A phenylalanine, in the company of several leucines, marked the site on rpa43, a subunit of DNA-directed RNA polymerase I from Schizosaccharomyces pombe. Against this target, a series of nanobody variants was ranked, each compared with the best design so far, called the reference. The structures and binding effects, however plausible, were all computed predictions, never measurements.

The target sequence: MPDLSLYKQTVDLYLSIAPGHSRDPLNAIQEHMDSMILSKLPRINGIVLAYDNIRFLEKSAKVMYDSPFSFIWVRVDVLVFSPKKGDCLEGKINLVSPSHIGLLILGIFNASIPRKSIPKDWIFIEPDTTEEQGRWKTNDGNILEPGKDLEFVVDGIQREAGLTMVQGTLANS

The starting nanobody, and first reference: QLQLVESGGGLVQAGGSMRLSCAASRNILLLIVGWHRQAPGKQRELVAKINVVATSYADSVKGRFTISRDNTKNTVYLQMNSLKVEDTAVYYCAAYDVLKDETYWGQGTQVTVSS

The predicted pose of the binder on its target:
Amino acid sequence: MPDLSLYKQTVDLYLSIAPGHSRDPLNAIQEHMDSMILSKLPRINGIVLAYDNIRFLEKSAKVMYDSPFSFIWVRVDVLVFSPKKGDCLEGKINLVSPSHIGLLILGIFNASIPRKSIPKDWIFIEPDTTEEQGRWKTNDGNILEPGKDLEFVVDGIQREAGLTMVQGTLANS
Amino acid sequence: QLQLVESGGGLVQAGGSMRLSCAASRNILLLIVGWHRQAPGKQRELVAKINVVATSYADSVKGRFTISRDNTKNTVYLQMNSLKVEDTAVYYCAAYDVLKDETYWGQGTQVTVSS
Repeated sequence: MPDLSLYKQTVDLYLSIAPGHSRDPLNAIQEHMDSMILSKLPRINGIVLAYDNIRFLEKSAKVMYDSPFSFIWVRVDVLVFSPKKGDCLEGKINLVSPSHIGLLILGIFNASIPRKSIPKDWIFIEPDTTEEQGRWKTNDGNILEPGKDLEFVVDGIQREAGLTMVQGTLANS
Repeated sequence: QLQLVESGGGLVQAGGSMRLSCAASRNILLLIVGWHRQAPGKQRELVAKINVVATSYADSVKGRFTISRDNTKNTVYLQMNSLKVEDTAVYYCAAYDVLKDETYWGQGTQVTVSS
């Protein structure tokens, strides 16, 4: 059975503690970690979904060169979403066009299936009105339309302008 | 602690369908939840698993079984179609918490496929 694109990583982070948090450094670190949910961290190949088990690696934080902030090393476990080519994922369709199918994984991560990765014997059905999107009809007669869940295989990962997009394929099933 | 309760098992004729449910005592969004089965005298085997982003299936059930979830009910389902006598087993729901490295098991539900 292939992995499902979720991984535990243990990382060491050098984090700041604002002067207002000097008496509660754990809370300061928790605020940092909360801000990193759904973002990429240094040395992590993927997006952080959750964290646990914060551990301080030093007895006290260090003050640096006239900064009102102090700094401390922490160790934390993170749950990382890191899809790789060949992974089988599921997304909810949010865009249907003759050139591609757009999806959201978890309702938040963009995925796209380009036309070349849609089986050639599937048919695009034009919308009835200008306010509707079209539909794809599979060779089995199934209709793919916005709101429907769709399984696909990861073909690649693209990052442009700070955005991550999963590229998918339906052709190799 | 996480508790898993399976339901939906029973007796079915070959070629029939059955749906199993696994209700969780807390949110399962970031867990890997799966169905395993154990036939008499055989090792427990993974049948299907699902998390928030992906599903996977054993080769022996692809195209016949579908795993799904309802996050509002904290429940995972296994839809079993075109059942065969060799699908007869006790089916266990399992959830894996990657961060804690802990696996939680249900008590199992019997599925019997008669010819």

Residues were numbered sequentially along each chain, without an antibody numbering scheme.

## Design 1: Thr55His and Leu99Val

Thr55His in the binder's CDR2 loop, together with Leu99Val in CDR3, was predicted to weaken binding. Neither this design nor the start could be placed reliably on the target, so no contacts could explain the loss. The start remained the reference.

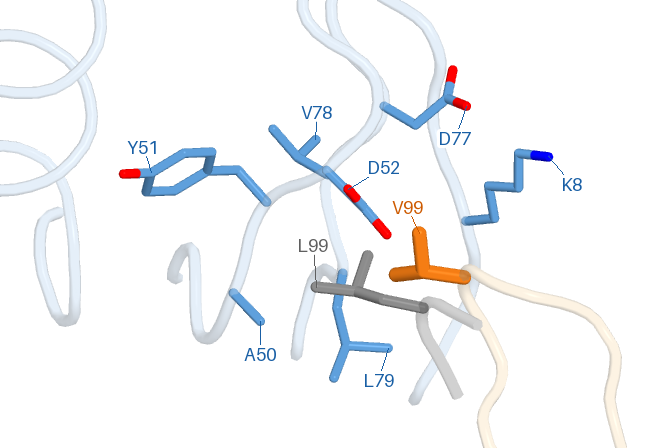
Leu99Val near target Lys8, Tyr51 and Leu79, with the old side chain gray, the new one orange and target residues blue, as in all the close-ups. The close-ups each come from a single predicted structure, whose polar contacts are dashed; the text goes by what most predictions agree on, which may be fewer bonds.

## Design 2: Ser56Gly

The predicted effect of Ser56Gly, in CDR2, was positive. The nanobody now took up a well-defined position, although its Gly56 only grazed target Leu4. Glycine allows backbone shapes that other residues resist, so it may have helped the loop settle. This design became the reference.

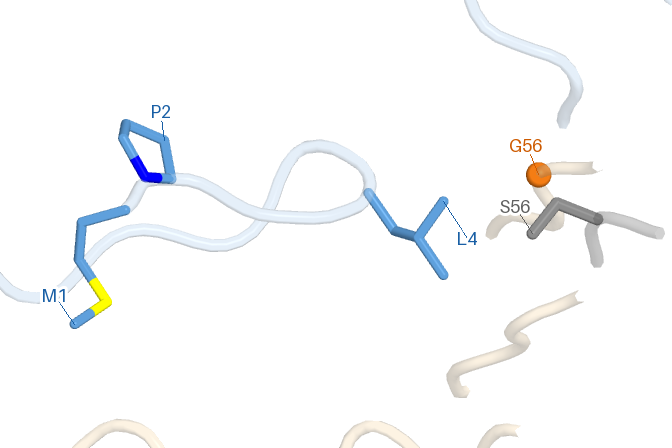
Ser56Gly with target Met1, Pro2 and Leu4.

## Design 3: Ile50Trp

Ile50Trp, also in CDR2, was predicted to be harmless but no improvement. Isoleucine had brushed target Leu4, and tryptophan merely brushed target Glu90. Other binder residues traded contacts with target Leu4 for packing on target Met1 and Leu6, perhaps an even exchange. The replacement was not kept.

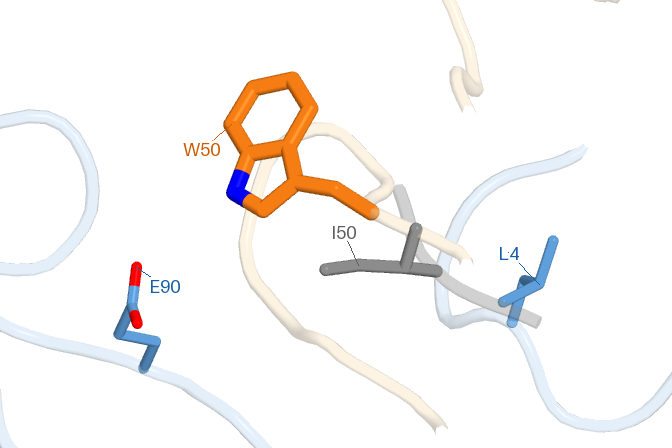
Ile50Trp with target Leu4 and Glu90.

## Design 4: Val53Ala and Thr55Lys

The CDR2 pair Val53Ala and Thr55Lys was predicted to strengthen binding greatly. Valine had rested against target Phe81, Leu89, Ile105 and Leu106; alanine kept only Phe81 and Leu106. Lysine added salt bridges to target Glu90 and Glu151, which neutral threonine could not form. Both backbone hydrogen bonds survived, from binder position 53 to target Glu90 and from 55 to target Cys88.

Charge pairing, an easier fit or both could have accounted for the gain. The pair was carried forward in the new reference.

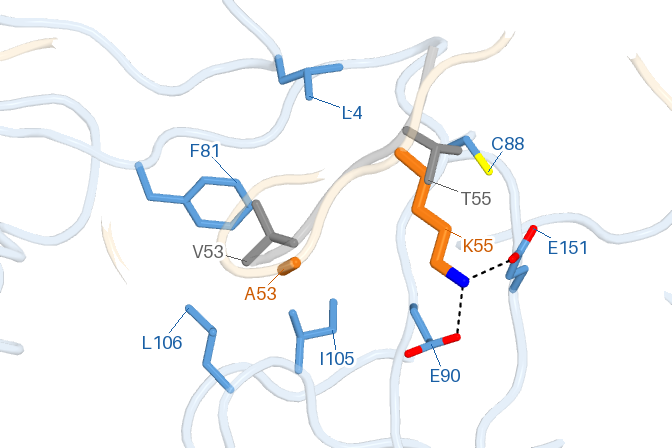
Val53Ala and Thr55Lys with target Phe81, Cys88, Glu90, Leu106 and Glu151.

## Design 5: Asn51Leu and Val98Ser

Combining Asn51Leu in CDR2 with Val98Ser in CDR3 was predicted to be very harmful. In the reference, binder Asn51 hydrogen-bonded to the backbone of target Leu4, and binder Val98 lay against target Tyr7, Lys8 and Leu79. The variant had no dependable placement. A leucine side chain cannot make that bond, and serine offers less nonpolar surface, but the blame could not be divided. Both were dropped.

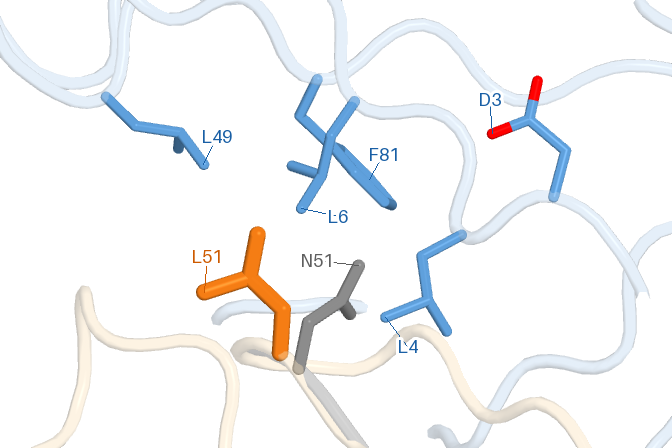
Asn51Leu with target Asp3, Leu4 and Leu6.

## Design 6: Ile32Trp and Val52Tyr

With Ile32Trp in CDR1 and Val52Tyr in CDR2, the predicted effect was strongly negative. The isoleucine had touched target Pro2 and Leu6, and the valine target Leu106. With two large rings in their place, no convincing complex emerged, possibly because one or both lacked room. The reference stood.

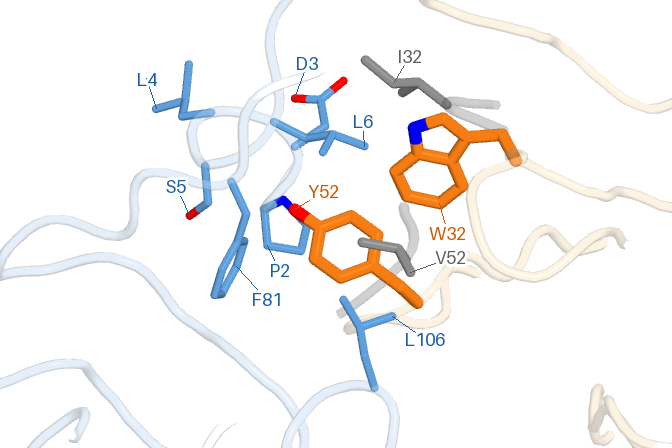
Val52Tyr and Ile32Trp with target Pro2, Leu6, Phe81 and Leu106.

## Design 7: Ala53Tyr

On its own, Ala53Tyr was predicted to weaken binding sharply. Tyrosine kept alanine's contacts and also reached target Leu6, Leu49 and Ile105. However, binder Lys55 lost its backbone hydrogen bond to target Cys88, and binder Ile32 left target Leu6. The ring may have wedged CDR2 out of alignment, at a cost that extra hydrophobic contact could not repay. Alanine stayed.

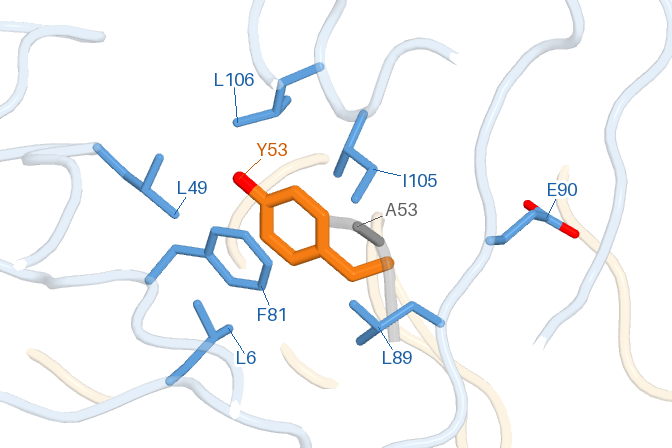
Ala53Tyr with target Leu6, Leu49, Phe81, Ile105 and Leu106.

## Design 8: Asn51Met and Ala53Ile

Asn51Met with Ala53Ile was predicted to be harmful. Methionine gave up the hydrogen bond to target Leu4 and lay along target Asp3, Ser5 and Leu6. Isoleucine added a contact with target Ile105, while neighbouring binder Val52 moved from target Leu106 to Leu6. Added bulk at either position may have shifted the loop, and neither replacement was retained.

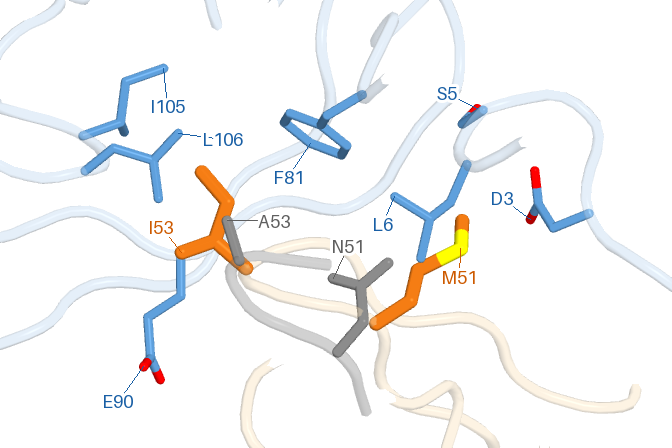
Ala53Ile and Asn51Met with target Asp3, Leu6, Phe81 and Ile105.

## Design 9: Leu29Tyr and Lys55Arg

Leu29Tyr in CDR1 and Lys55Arg in CDR2 had a slightly positive predicted effect. Arginine preserved lysine's backbone bond and its salt bridges to target Glu90 and Glu151, and now also lay against Glu90. Tyrosine just reached target Leu106, where leucine had made no lasting contact, and binder Leu30 gained target Leu79. Either replacement might have supplied the small gain, and both entered the reference.

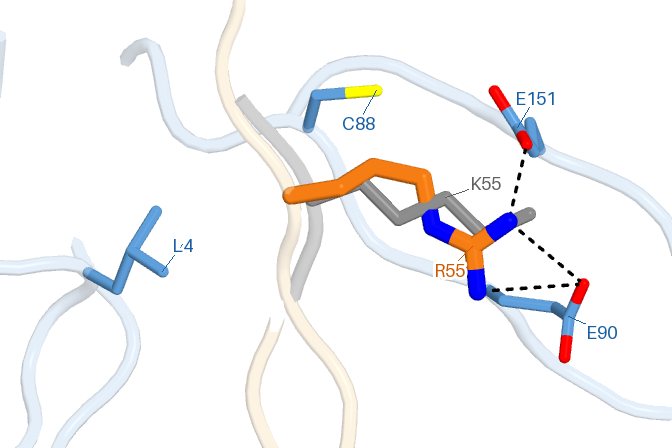
Lys55Arg with target Cys88, Glu90 and Glu151.

## Design 10: Val52Leu and Ala53Leu

The adjacent replacements Val52Leu and Ala53Leu were predicted to weaken binding severely. Binder position 52 lost target Leu49, position 53 gained target Leu6, and binder Arg55 lost its backbone bond to target Cys88. That same bond had broken with Ala53Tyr, which suggested crowding again, although either leucine could have contributed. The reference was unchanged.

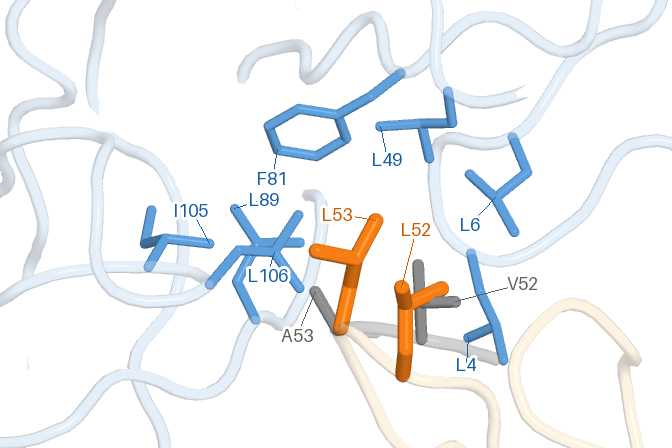
Ala53Leu and Val52Leu with target Leu6, Leu49, Phe81 and Leu106.

## Design 11: Asn51Ala

The predicted effect of Asn51Ala was neutral. Alanine still touched target Leu4 but lacked asparagine's hydrogen bond to it and its contact with target Leu6. Among other shifts, binder Tyr57 gained a hydrogen bond to target Glu151. Asparagine's bond thus seemed dispensable, or at least open to compensation, but the reference kept Asn51.

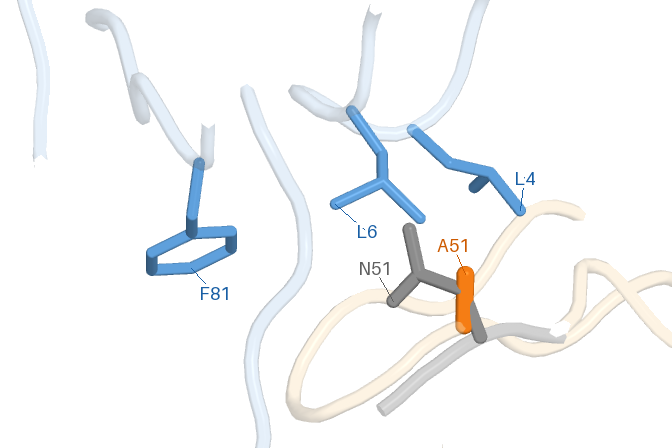
Asn51Ala with target Leu4, Leu6 and Phe81.

## Design 12: Leu31Tyr

Leu31Tyr, in CDR1, was predicted to be helpful. Neither side chain made a persistent contact with the target, so the interface did not explain the gain; an effect on loop shape was only a possibility. This design became the reference.

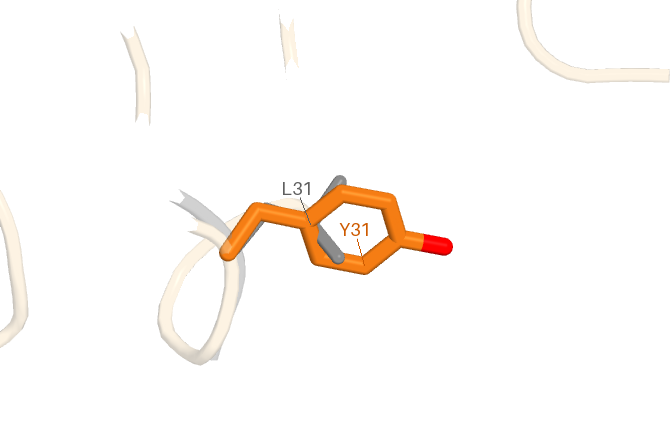
Leu31Tyr, with no target residue near enough to be drawn.

## Design 13: Asn51Ser

For Asn51Ser, the predicted effect was negative. Serine kept the hydrogen bond to target Leu4, but both it and binder Ile32 lost touch with target Leu6. Alanine had lost those contacts too without penalty, so they offered no clear explanation. Serine was not adopted.

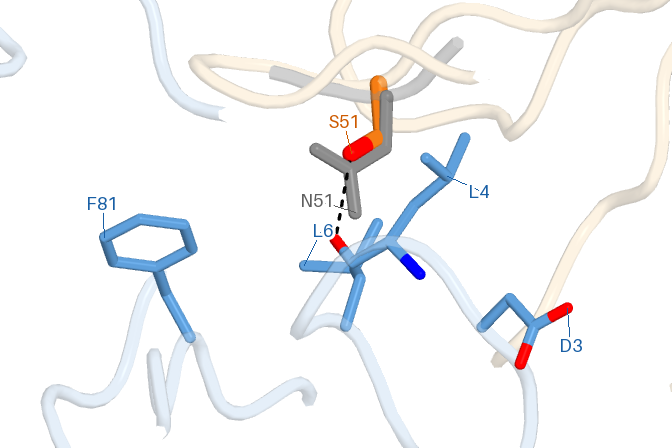
Asn51Ser with target Asp3, Leu4 and Leu6.

## Design 14: Ile32Trp and Asp101Val

Ile32Trp, this time paired with Asp101Val in CDR3, was predicted to be very harmful. Binder Ile32 had leaned on target Leu6, whereas binder Asp101 had no stable partner on the target. The variant could not be positioned with confidence. Tryptophan, shared with design 6, was the likelier culprit, though it was never tested alone. The reference held.

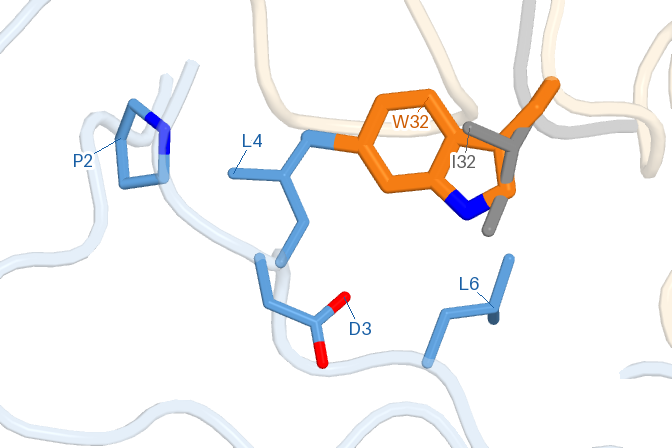
Ile32Trp with target Pro2, Asp3, Leu4 and Leu6.

## Design 15: Ala54Ile and Leu99Val

Together, Ala54Ile in CDR2 and Leu99Val in CDR3 were predicted to weaken binding greatly. The alanine had sat against target Leu4, and the leucine had spread across target Lys8, Ala50, Tyr51, Asp77, Val78 and Leu79. No reliable arrangement remained. Valine may have been too short for that patch, or isoleucine too bulky for alanine's place. Neither was kept.

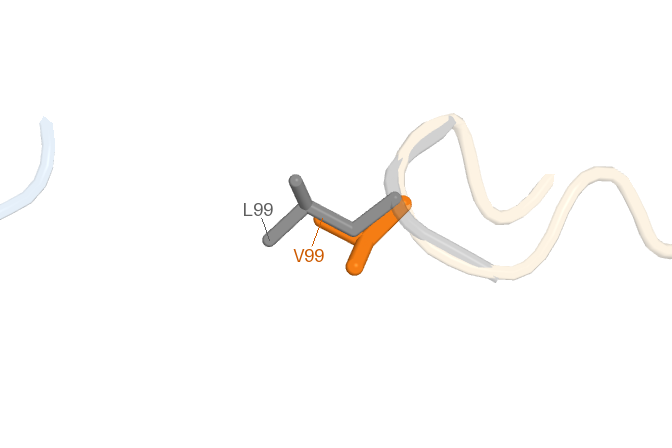
Leu99Val, with the old binder laid onto the new pose and no target residue close enough to be drawn.

## Design 16: Ile32Phe and Ile50Met

Ile32Phe plus Ile50Met had a strongly negative predicted effect. Phenylalanine reached beyond target Leu6 to Met1, Pro2 and Asp3, while the new methionine lost isoleucine's faint touch on target Leu4. Binder Lys49 no longer packed against Leu4, and binder Asn51 lost its hydrogen bond there. The ring may have displaced the target's N-terminal segment, though its role was not isolated. Both isoleucines stayed.

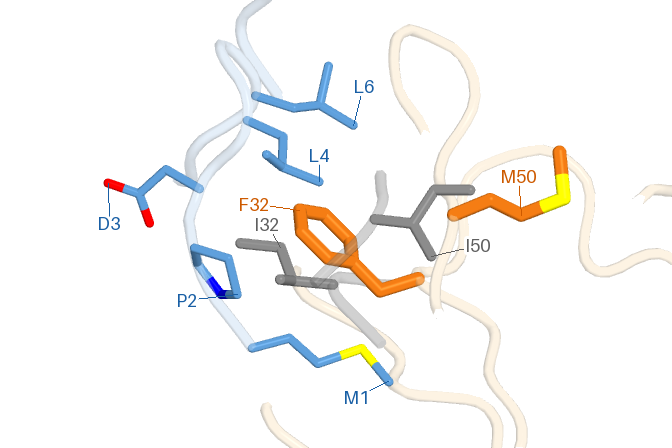
Ile32Phe and Ile50Met with target Met1, Pro2, Asp3, Leu4 and Leu6.

## Design 17: Ala54Ser

Ala54Ser was predicted to be harmless, with no gain. Packing against target Leu4 gave way to a hydrogen bond with target Ser5, and binder Asn51 switched its hydrogen bonding from target Leu4 to Asp3 and Ser5. This end of the target apparently accommodated a small polar side chain about as well as a nonpolar one. The reference retained alanine.

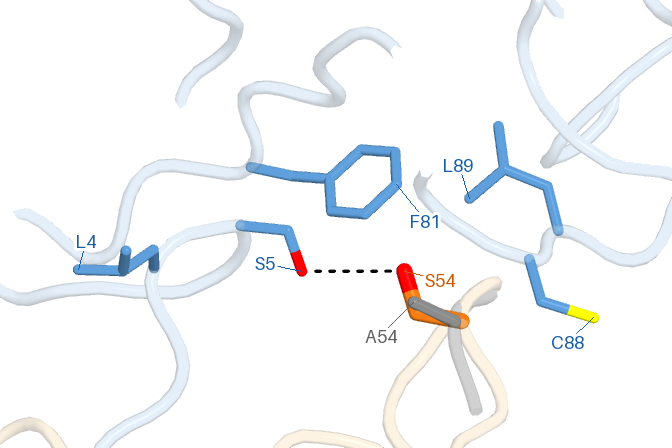
Ala54Ser with target Leu4, Ser5 and Phe81.

## Design 18: Tyr31Glu and Asn51Ala

Tyr31Glu with Asn51Ala left predicted binding about the same. Glutamate, like tyrosine, made no lasting target contact. Alanine kept target Leu6 but lost Leu4, and binder Tyr57 again hydrogen-bonded to target Glu151, perhaps in compensation. Neither replacement was carried forward.

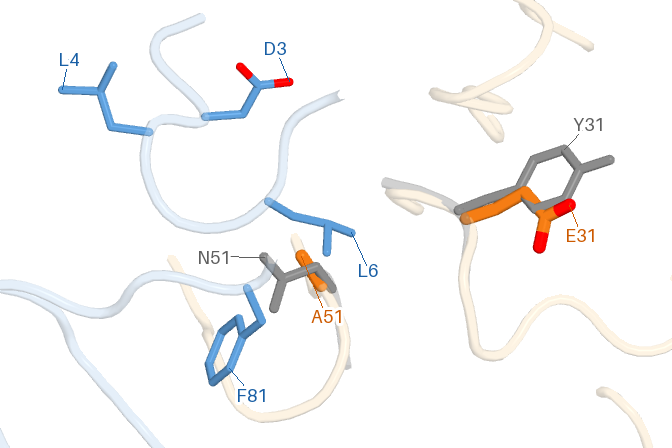
Asn51Ala and Tyr31Glu with target Asp3, Leu4 and Leu6.

## The overall picture

The best was design 12, predicted to bind far more strongly than the start. It carried Leu29Tyr, Leu31Tyr, Val53Ala, Thr55Arg (by way of lysine) and Ser56Gly.

Its sequence: QLQLVESGGGLVQAGGSMRLSCAASRNIYLYIVGWHRQAPGKQRELVAKINVAARGYADSVKGRFTISRDNTKNTVYLQMNSLKVEDTAVYYCAAYDVLKDETYWGQGTQVTVSS

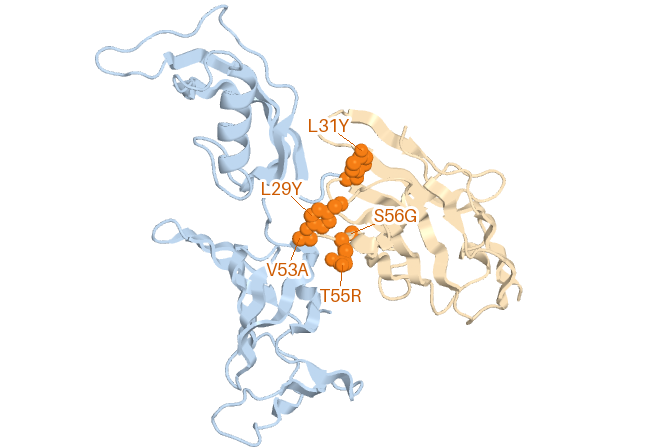
The whole final complex, with the target pale blue, the binder pale orange and the side chains that differ from the start as orange spheres.

The predictions favored a CDR2 held by backbone hydrogen bonds to target Cys88 and Glu90, with compact binder Val52 and Ala53 against target Phe81 and Leu106. They also favored a long, positive side chain at binder position 55, facing target Glu90 and Glu151, and glycine at binder position 56. Tyrosine was preferred to leucine at binder position 31, for reasons the contacts did not reveal.

Aliphatic side chains carried much of the remaining modelled interface: binder Leu30 on target Leu49 and Leu79, binder Ile32 on target Leu6, and binder Val98 and Leu99 on the strands around target Lys8 and Leu79. Binder Lys100 added a salt bridge to target Asp52. There was some latitude in the binder, as position 54 accepted serine, and 51 accepted alanine, though not serine.

The predictions argued most directly against bulk at binder position 53. On the evidence of paired replacements only, they also disfavored aromatic rings at 32, larger side chains at 51, 52 and 54, and smaller ones at 98 and 99. Around target Phe81, they favored small side chains that let the two backbones meet over large ones that touched more of the surface.